A tyrosine, flanked by isoleucines and methionines, sits in the largely helical patch of YxiS where a 94-residue minibinder is modelled to dock. Charged and polar side chains border this greasy surface.

Target sequence: MGRKEMEEQIIENYQRDEQMMILVFAQWCVNHDLDPVELYLRAYPDQSSNPALQQAIELTVPKEEAGDIPDDTLLGVLSMFGNEDLAFVVTEEIKRTRQTKQRK

Starting binder sequence: NMSKMARKIVKKVEKKFKELDKFREKNKKETEEALENGDIFIMLMLILFGMFKNILQTEIYLHLKKGEITEDEFYELVDLANKLHEKYVKKVLN

Predicted starting complex, target first:
């Protein structure tokens, strides 16, 4: 394999993984009865449209059919891609859920 | 005879894989009782290790483009990331 082909593969792998990250985020939102569009806009209020997010939402399944996605797994994936603003929004939602449970 | 920069990258890559493995061990306890079928957690961790390998190789490529490592060092570092990924995939599956 030549250098140019290896470089192209590295770039393609990164782009494919970004799409998978968005799907993991969208499915996590569905699993928690959260709107991924709402959370995304909270993190990035100047981005009114995200075709990759809309495509990911179409690929989600109902939470009854989905496997569990641990909170720390999602946060780790978001951090790997430098999505710290979205990771912060997710962290705040996790805190809200834990506070509600503790008040019971 | 690796350059100083390439040796720093080796240490960074090795440290980052160890950090992700520690993350896996912490999350394993939280998901041990999720489903009798633990395959979903295993699949997620395999995906995370693969993503991490790809991100590290992207960073190594950027070092090459900046002239901070040689082409030979680039091939060696890309191969290191592949070998570490294989090592930790085996650990996840055991």
């Amino acid at each position: 394999m030549g250098r140019k082909e290896m470089e192209e593969q590295i770039i393609e792998n990164y782009q494919r993984d970004e799409q998978m990250m968005i799907l993991v985020f969208a499915q996590w939102c569905v699993n928690h009865d959260l709107d991924p569009v709402e959370l995304y806009l909270r993190a990035y209020p100047d981005q009114s449209s995200n075709p990759a997010l809309q495509q990911a939402i179409e690929l989600t399944v109902p939470k009854e059919e989905a496997g569990d996605i641990p909170d720390d797994t999602l946060l780790g994936v978001l951090s790997m891609f430098g999505n710290e603003d979205l990771a912060f929004v997710v962290t705040e939602e996790i805190k809200r859920t834990r506070q509600t449970k503790q008040r019971k | 005879n690796m350059s100083k920069m390439a040796r720093k990258i080796v240490k960074k890559v090795e440290k980052k894989f160890k950090e992700l493995d520690k993350f896996r061990e912490k999350n394993k306890k939280e998901t041990e009782e999720a489903l009798e079928n633990g395959d979903i957690f295993i699949m997620l961790m395999l995906i995370l290790f693969g993503m991490f390998k790809n991100i590290l190789q992207t960073e190594i490529y950027l070092h090459l483009k900046k002239g901070e490592i040689t082409e030979d060092e680039f091939y060696e570092l890309v191969d290191l990331a592949n070998k570490l990924h294989e090592k930790y995939v085996k650990k996840v599956l055991n």

All structures and binding effects here are computed predictions, not experimental findings. Each design adds a mutation to the parent, the best binder so far, and mutations always refer to binder residues.

Problem: I40, in the binder's second helix, rests against target G67. Would the I40L design be a stronger or a weaker candidate for binding?

Solution: Neither; it is predicted to be equivalent. Leucine finds no lasting partner on the target, and binder F23 loses touch with target T73, so these contacts appear dispensable. The starting binder remains the parent.

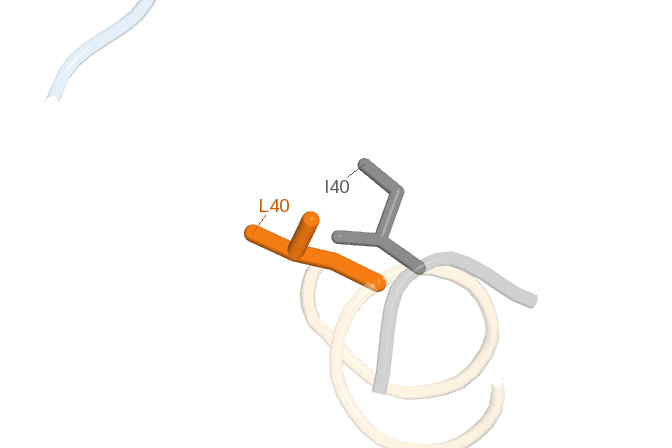
I40L, with the old binder laid onto the new pose, the old side chain gray and the new one orange; target residues, blue in close-ups, are too distant to be drawn here. In every panel, a dashed line is a polar contact in that particular model; a bond that most other predictions lack is treated as absent in the text.

Problem: Binder I55, also in the second helix, touches target Y14, M80 and F81. Is binding lower or higher after I55V?

Solution: Neither; computed binding is essentially the same. Valine is one carbon smaller but reaches the same hydrophobic residues, which may be why it serves equally well in this parent. The mutation is not kept.

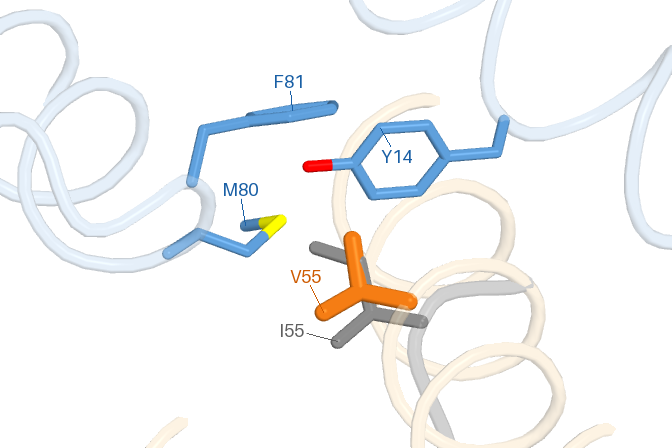
I55V with target Y14, M80 and F81.

Problem: E71, in the binder's third helix, lies against target R3 and forms a salt bridge with it. Would you expect E71M to loosen the binder's hold?

Solution: Yes, the predicted hold loosens. The design has no reliable placement on the target, so its contacts are unknown. Methionine cannot complement the positive charge of arginine, making the lost salt bridge a likely cause. E71 stays.

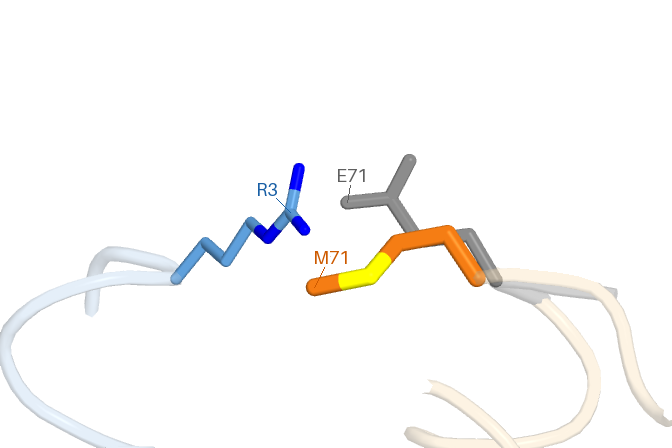
E71M with target R3.

Problem: One turn along, binder Y75 leans on target R3 and M6. What's the binding verdict on Y75H?

Solution: Unfavorable: weaker predicted binding, with no dependable docked arrangement. Histidine is smaller and more polar, and probably covers the methionine and the arginine's hydrocarbon stem less well than tyrosine does. The parent is unchanged.

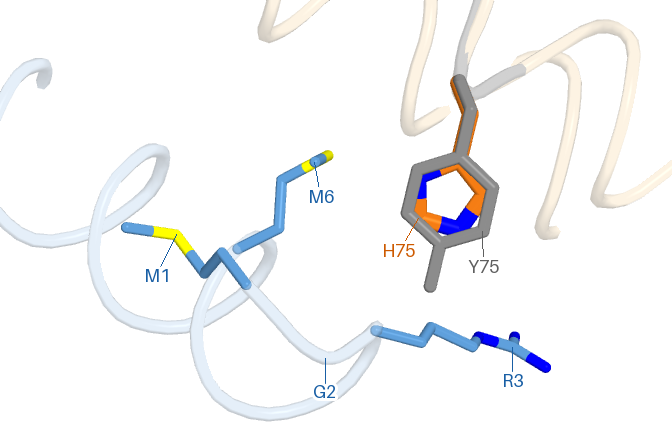
Y75H with target M1, G2, R3 and M6.

Problem: N27, in the binder's first helix, only grazes target P70, D72 and T73. Would N27Y make a stronger or a weaker candidate?

Solution: Neither; the two seem equivalent in the prediction. Tyrosine settles against target P70 and D72 and hydrogen bonds to D72. Elsewhere, binder F41 gains contact with target P70, and binder Y61 with target I11. The added contacts bring no evident benefit, and the mutation is dropped.

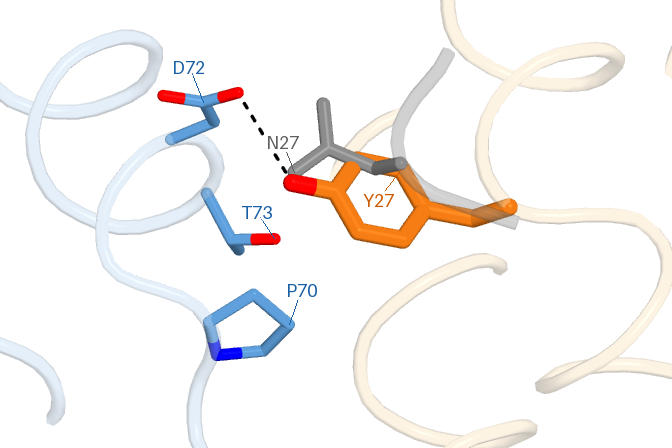
N27Y with target P70, D72 and T73.

Problem: Binder V78, in the third helix, sits against target M6. Is binding lower or higher after V78S?

Solution: Much lower, by prediction, and the binder cannot be placed with confidence. A small hydroxyl side chain is probably a poor substitute for a nonpolar partner to methionine, and it may also weaken packing within the binder. V78 is retained.

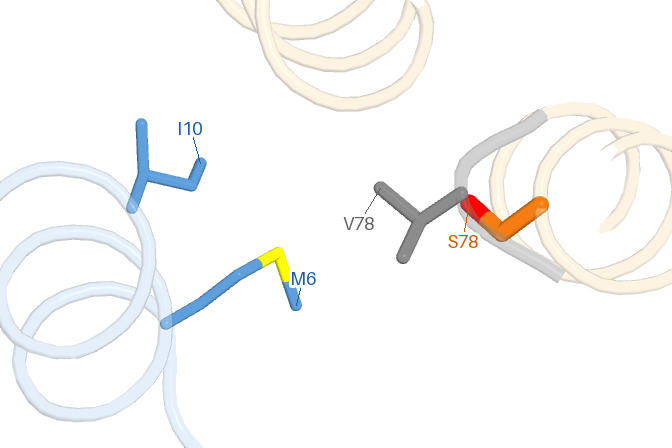
V78S with target M6 and I10.

Problem: On the same helix, binder F74 covers target M6 and I10. Would you expect F74R to loosen the hold?

Solution: Yes, the modelled hold loosens greatly, leaving no trustworthy picture of the complex. Arginine would put a charge against hydrophobic side chains that cannot compensate it for lost water, a plausible reason for the drop. The parent keeps F74.

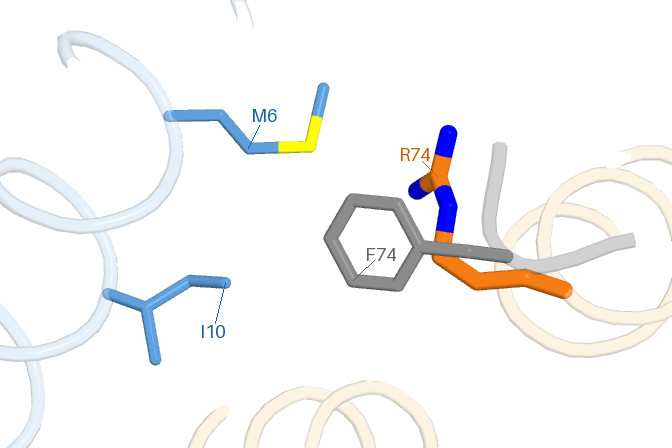
F74R with target M6 and I10.

Problem: Binder F52, in the second helix, presses on target M80. What's the binding verdict on F52L?

Solution: Favorable: much stronger predicted binding. Yet leucine only brushes target M80, and binder F23 loses its contact with target T73. The contacts do not explain the gain; perhaps a less bulky side chain lets the helices settle more comfortably. The F52L design becomes the parent.

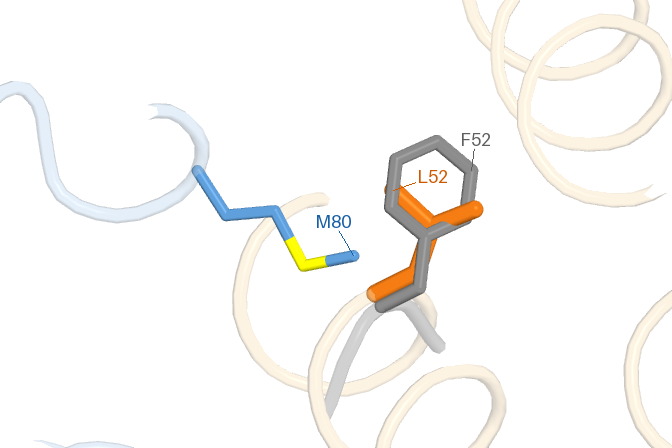
F52L with target M80.

Problem: In this parent, binder I55 touches target M80 and F81. Would the I55F design be a stronger or a weaker candidate?

Solution: Far weaker, the prediction suggests. Phenylalanine keeps target F81 and reaches G82 but leaves M80, while binder M51 parts from target V77. The ring seems too large for this space and may displace the neighboring packing. It is not carried forward.

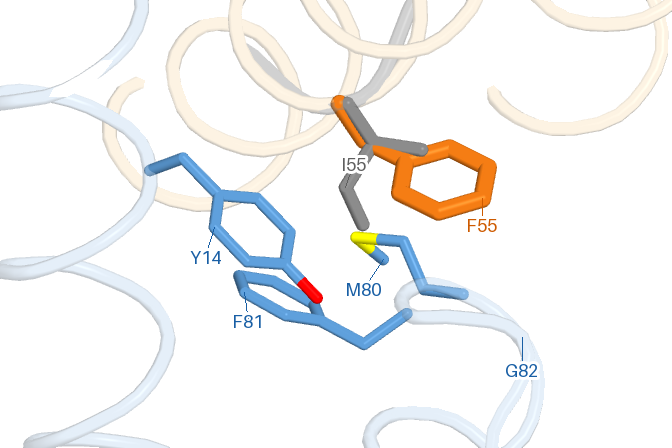
I55F with target Y14, M80, F81 and G82.

Problem: Binder L20 reaches target M80 from the first helix. Is binding lower or higher after L20V?

Solution: Neither; it is predicted to be about the same. Valine still meets target M80, suggesting that either aliphatic side chain can supply this contact. L20 stays.

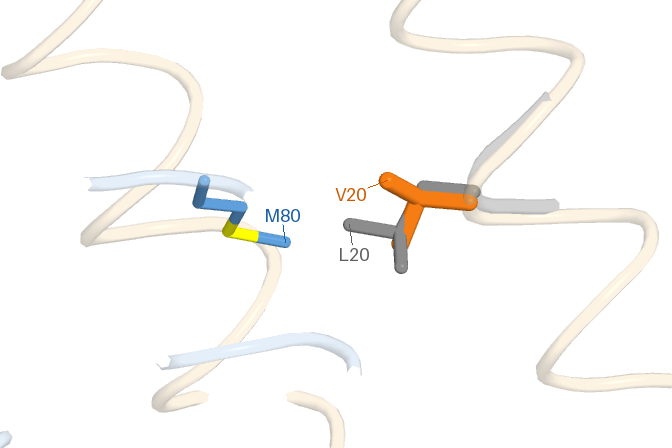
L20V with target M80.

Problem: Binder F23, also in the first helix, lies against target D72. Would you expect F23H to loosen the hold?

Solution: No, the computed hold is essentially unchanged. Histidine lies against the same aspartate, a polar partner that probably has little need of a strongly hydrophobic ring. The parent stands.

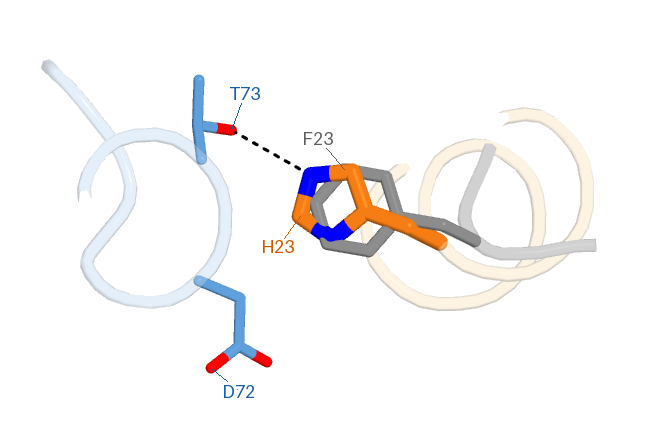
F23H with target D72 and T73.

Problem: M51, in the binder's second helix, fits against target D17, M20 and V77. What's the binding verdict on M51W?

Solution: Unfavorable: binding is predicted to weaken. Tryptophan keeps those partners and adds target M21 and F81, while binder N54 loses its hydrogen bond to target N13. A large, rigid ring may suit this spot less well than flexible methionine, even though it touches more of the target. M51 is retained.

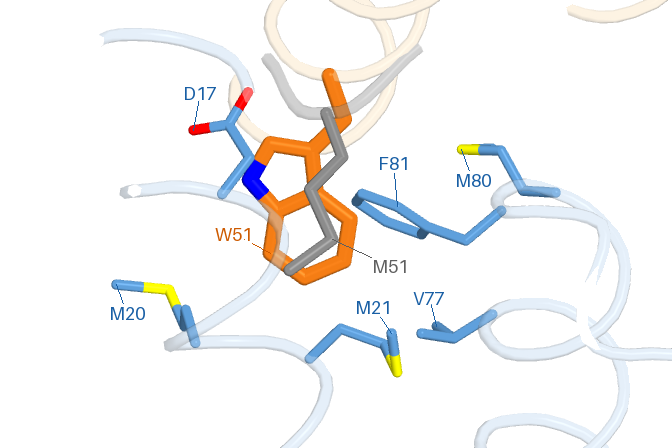
M51W with target D17, M20, M21, V77, M80 and F81.

Problem: With L52 in the parent, binder I55 contacts target M80 and F81 but not Y14. Would I55V make a stronger or a weaker candidate in this setting?

Solution: Stronger, according to the prediction. Valine touches target Y14 as well as M80 and F81, and binder L44 meets target T73. The hydrogen bond from binder N54 to target N13 disappears here too, so its loss alone is unlikely to explain the M51W result.

I55V makes no real difference in the starting binder, where isoleucine already touches target Y14. It may help here by restoring that contact, an example of how a mutation's value depends on its neighbors. The parent now carries F52L and I55V.

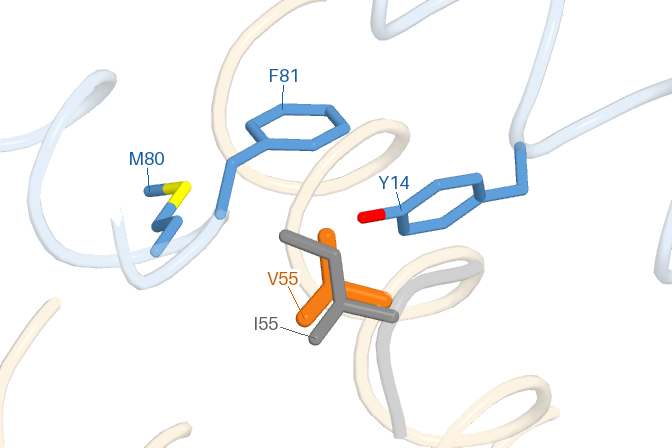
I55V with target Y14, M80 and F81.

Problem: Binder M51 still touches target D17, M20 and V77. Is binding lower or higher after M51K?

Solution: Predicted binding is much lower, and no convincing docked structure emerges. Lysine might pair with the aspartate, but the other partners are nonpolar, and burying a charge among them probably costs more than such a pair returns. The mutation is discarded.

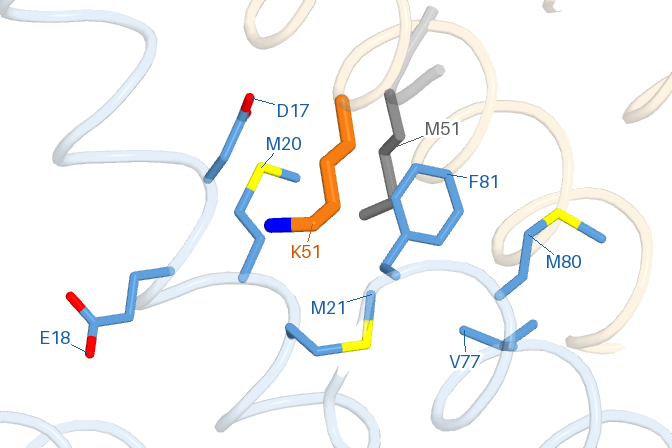
M51K with target residues including D17, M20, M21 and V77.

Problem: Binder N54, in the second helix, touches target N13 and D17 and hydrogen bonds to D17. Would you expect N54L to loosen the hold?

Solution: Yes, it is predicted to loosen sharply, and the binder's position becomes uncertain. Leucine is similar in size to asparagine but its side chain cannot hydrogen bond, so it may leave the target's carboxylate covered and without a partner. N54 stays.

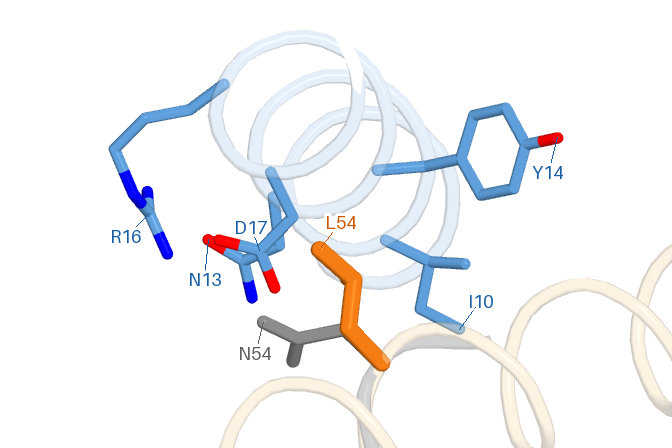
N54L, laid onto the earlier design's pose, with target I10, N13, Y14, R16 and D17.

Problem: A turn farther along the second helix, binder T58 touches target Y14. What's the binding verdict on T58F?

Solution: Favorable: stronger computed binding. Phenylalanine spreads across target I10, I11 and Y14. Binder F23 also regains contact with target D72, and binder L52 closes on target M80. The ring probably covers a hydrophobic surface that threonine is too short to span. T58F joins F52L and I55V in the parent.

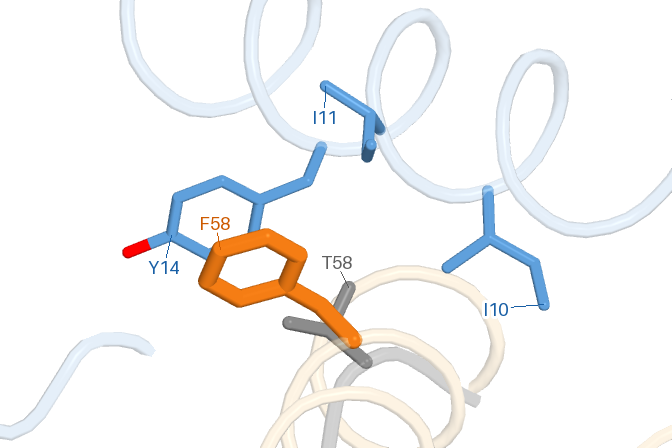
T58F with target I10, I11 and Y14.

Problem: Binder I47, in the second helix, makes no consistent contact with the target. Would the I47T design be a stronger or a weaker candidate?

Solution: Neither; it is modelled as equivalent. Threonine likewise has no regular partner, which probably explains why the added polarity matters little. The parent keeps I47.

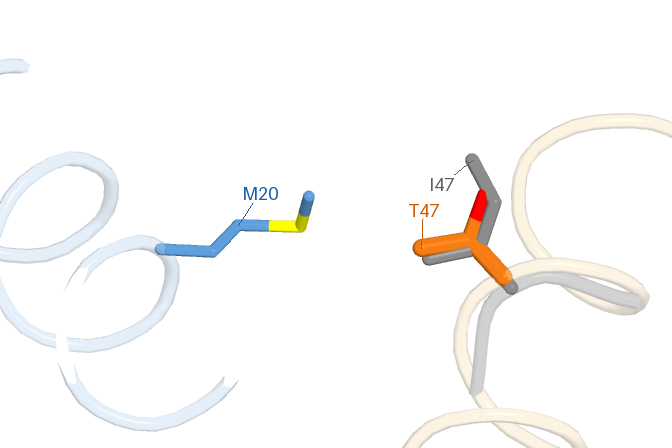
I47T with target M20.

Problem: Binder K26, in the first helix, has no persistent partner on the target. Is binding lower or higher after K26N?

Solution: Neither; predicted binding is much the same. Asparagine does not engage the target either, so the lysine's charge appears to contribute little. The mutation is not adopted.

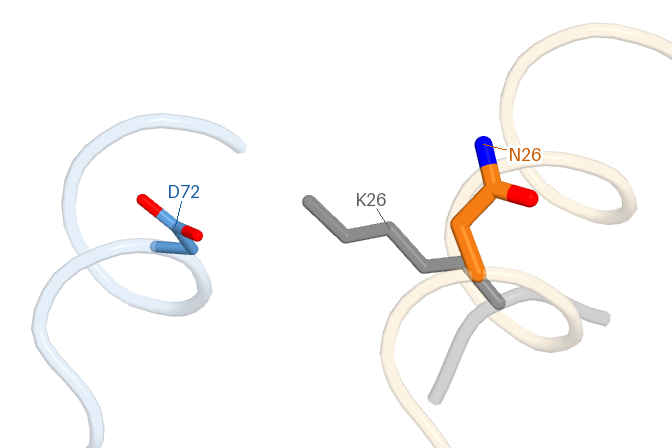
K26N with target D72.

The best design overall carries F52L, I55V and T58F. It is predicted to bind far better than the starting binder, and its interface is modelled with confidence.

Final binder sequence: NMSKMARKIVKKVEKKFKELDKFREKNKKETEEALENGDIFIMLMLILFGMLKNVLQFEIYLHLKKGEITEDEFYELVDLANKLHEKYVKKVLN

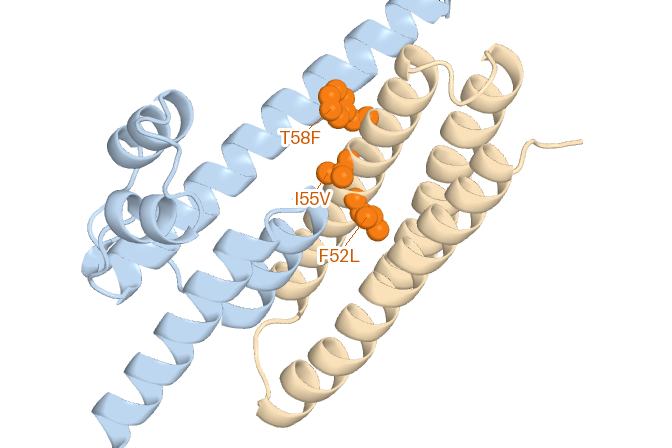
The whole final complex, with the target pale blue, the binder pale orange and the side chains changed by F52L, I55V and T58F as orange spheres.

Against YxiS, the predictions favor a binder whose second helix offers carefully sized hydrophobic side chains. Binder position 58 benefits from an aromatic ring across target I10, I11 and Y14. Near target M80 and F81, smaller is preferred: leucine at binder position 52 and, with that leucine present, valine at 55. Position 51 favors flexible methionine against target D17, M20 and V77. On the third helix, binder F74, Y75 and V78 are best kept as aromatic and aliphatic cover around target M6.

The predictions also favor keeping the polar pairs: binder N54 hydrogen bonding to target D17, and binder E71 forming a salt bridge with target R3. They disfavor bulky rings at binder positions 51 and 55, positive charges at 51 and 74, smaller polar residues at 75 and 78, and nonpolar replacements at 54 and 71. The mutations tried at binder positions 20, 23, 26, 27, 40 and 47 make little predicted difference, even where they add contacts.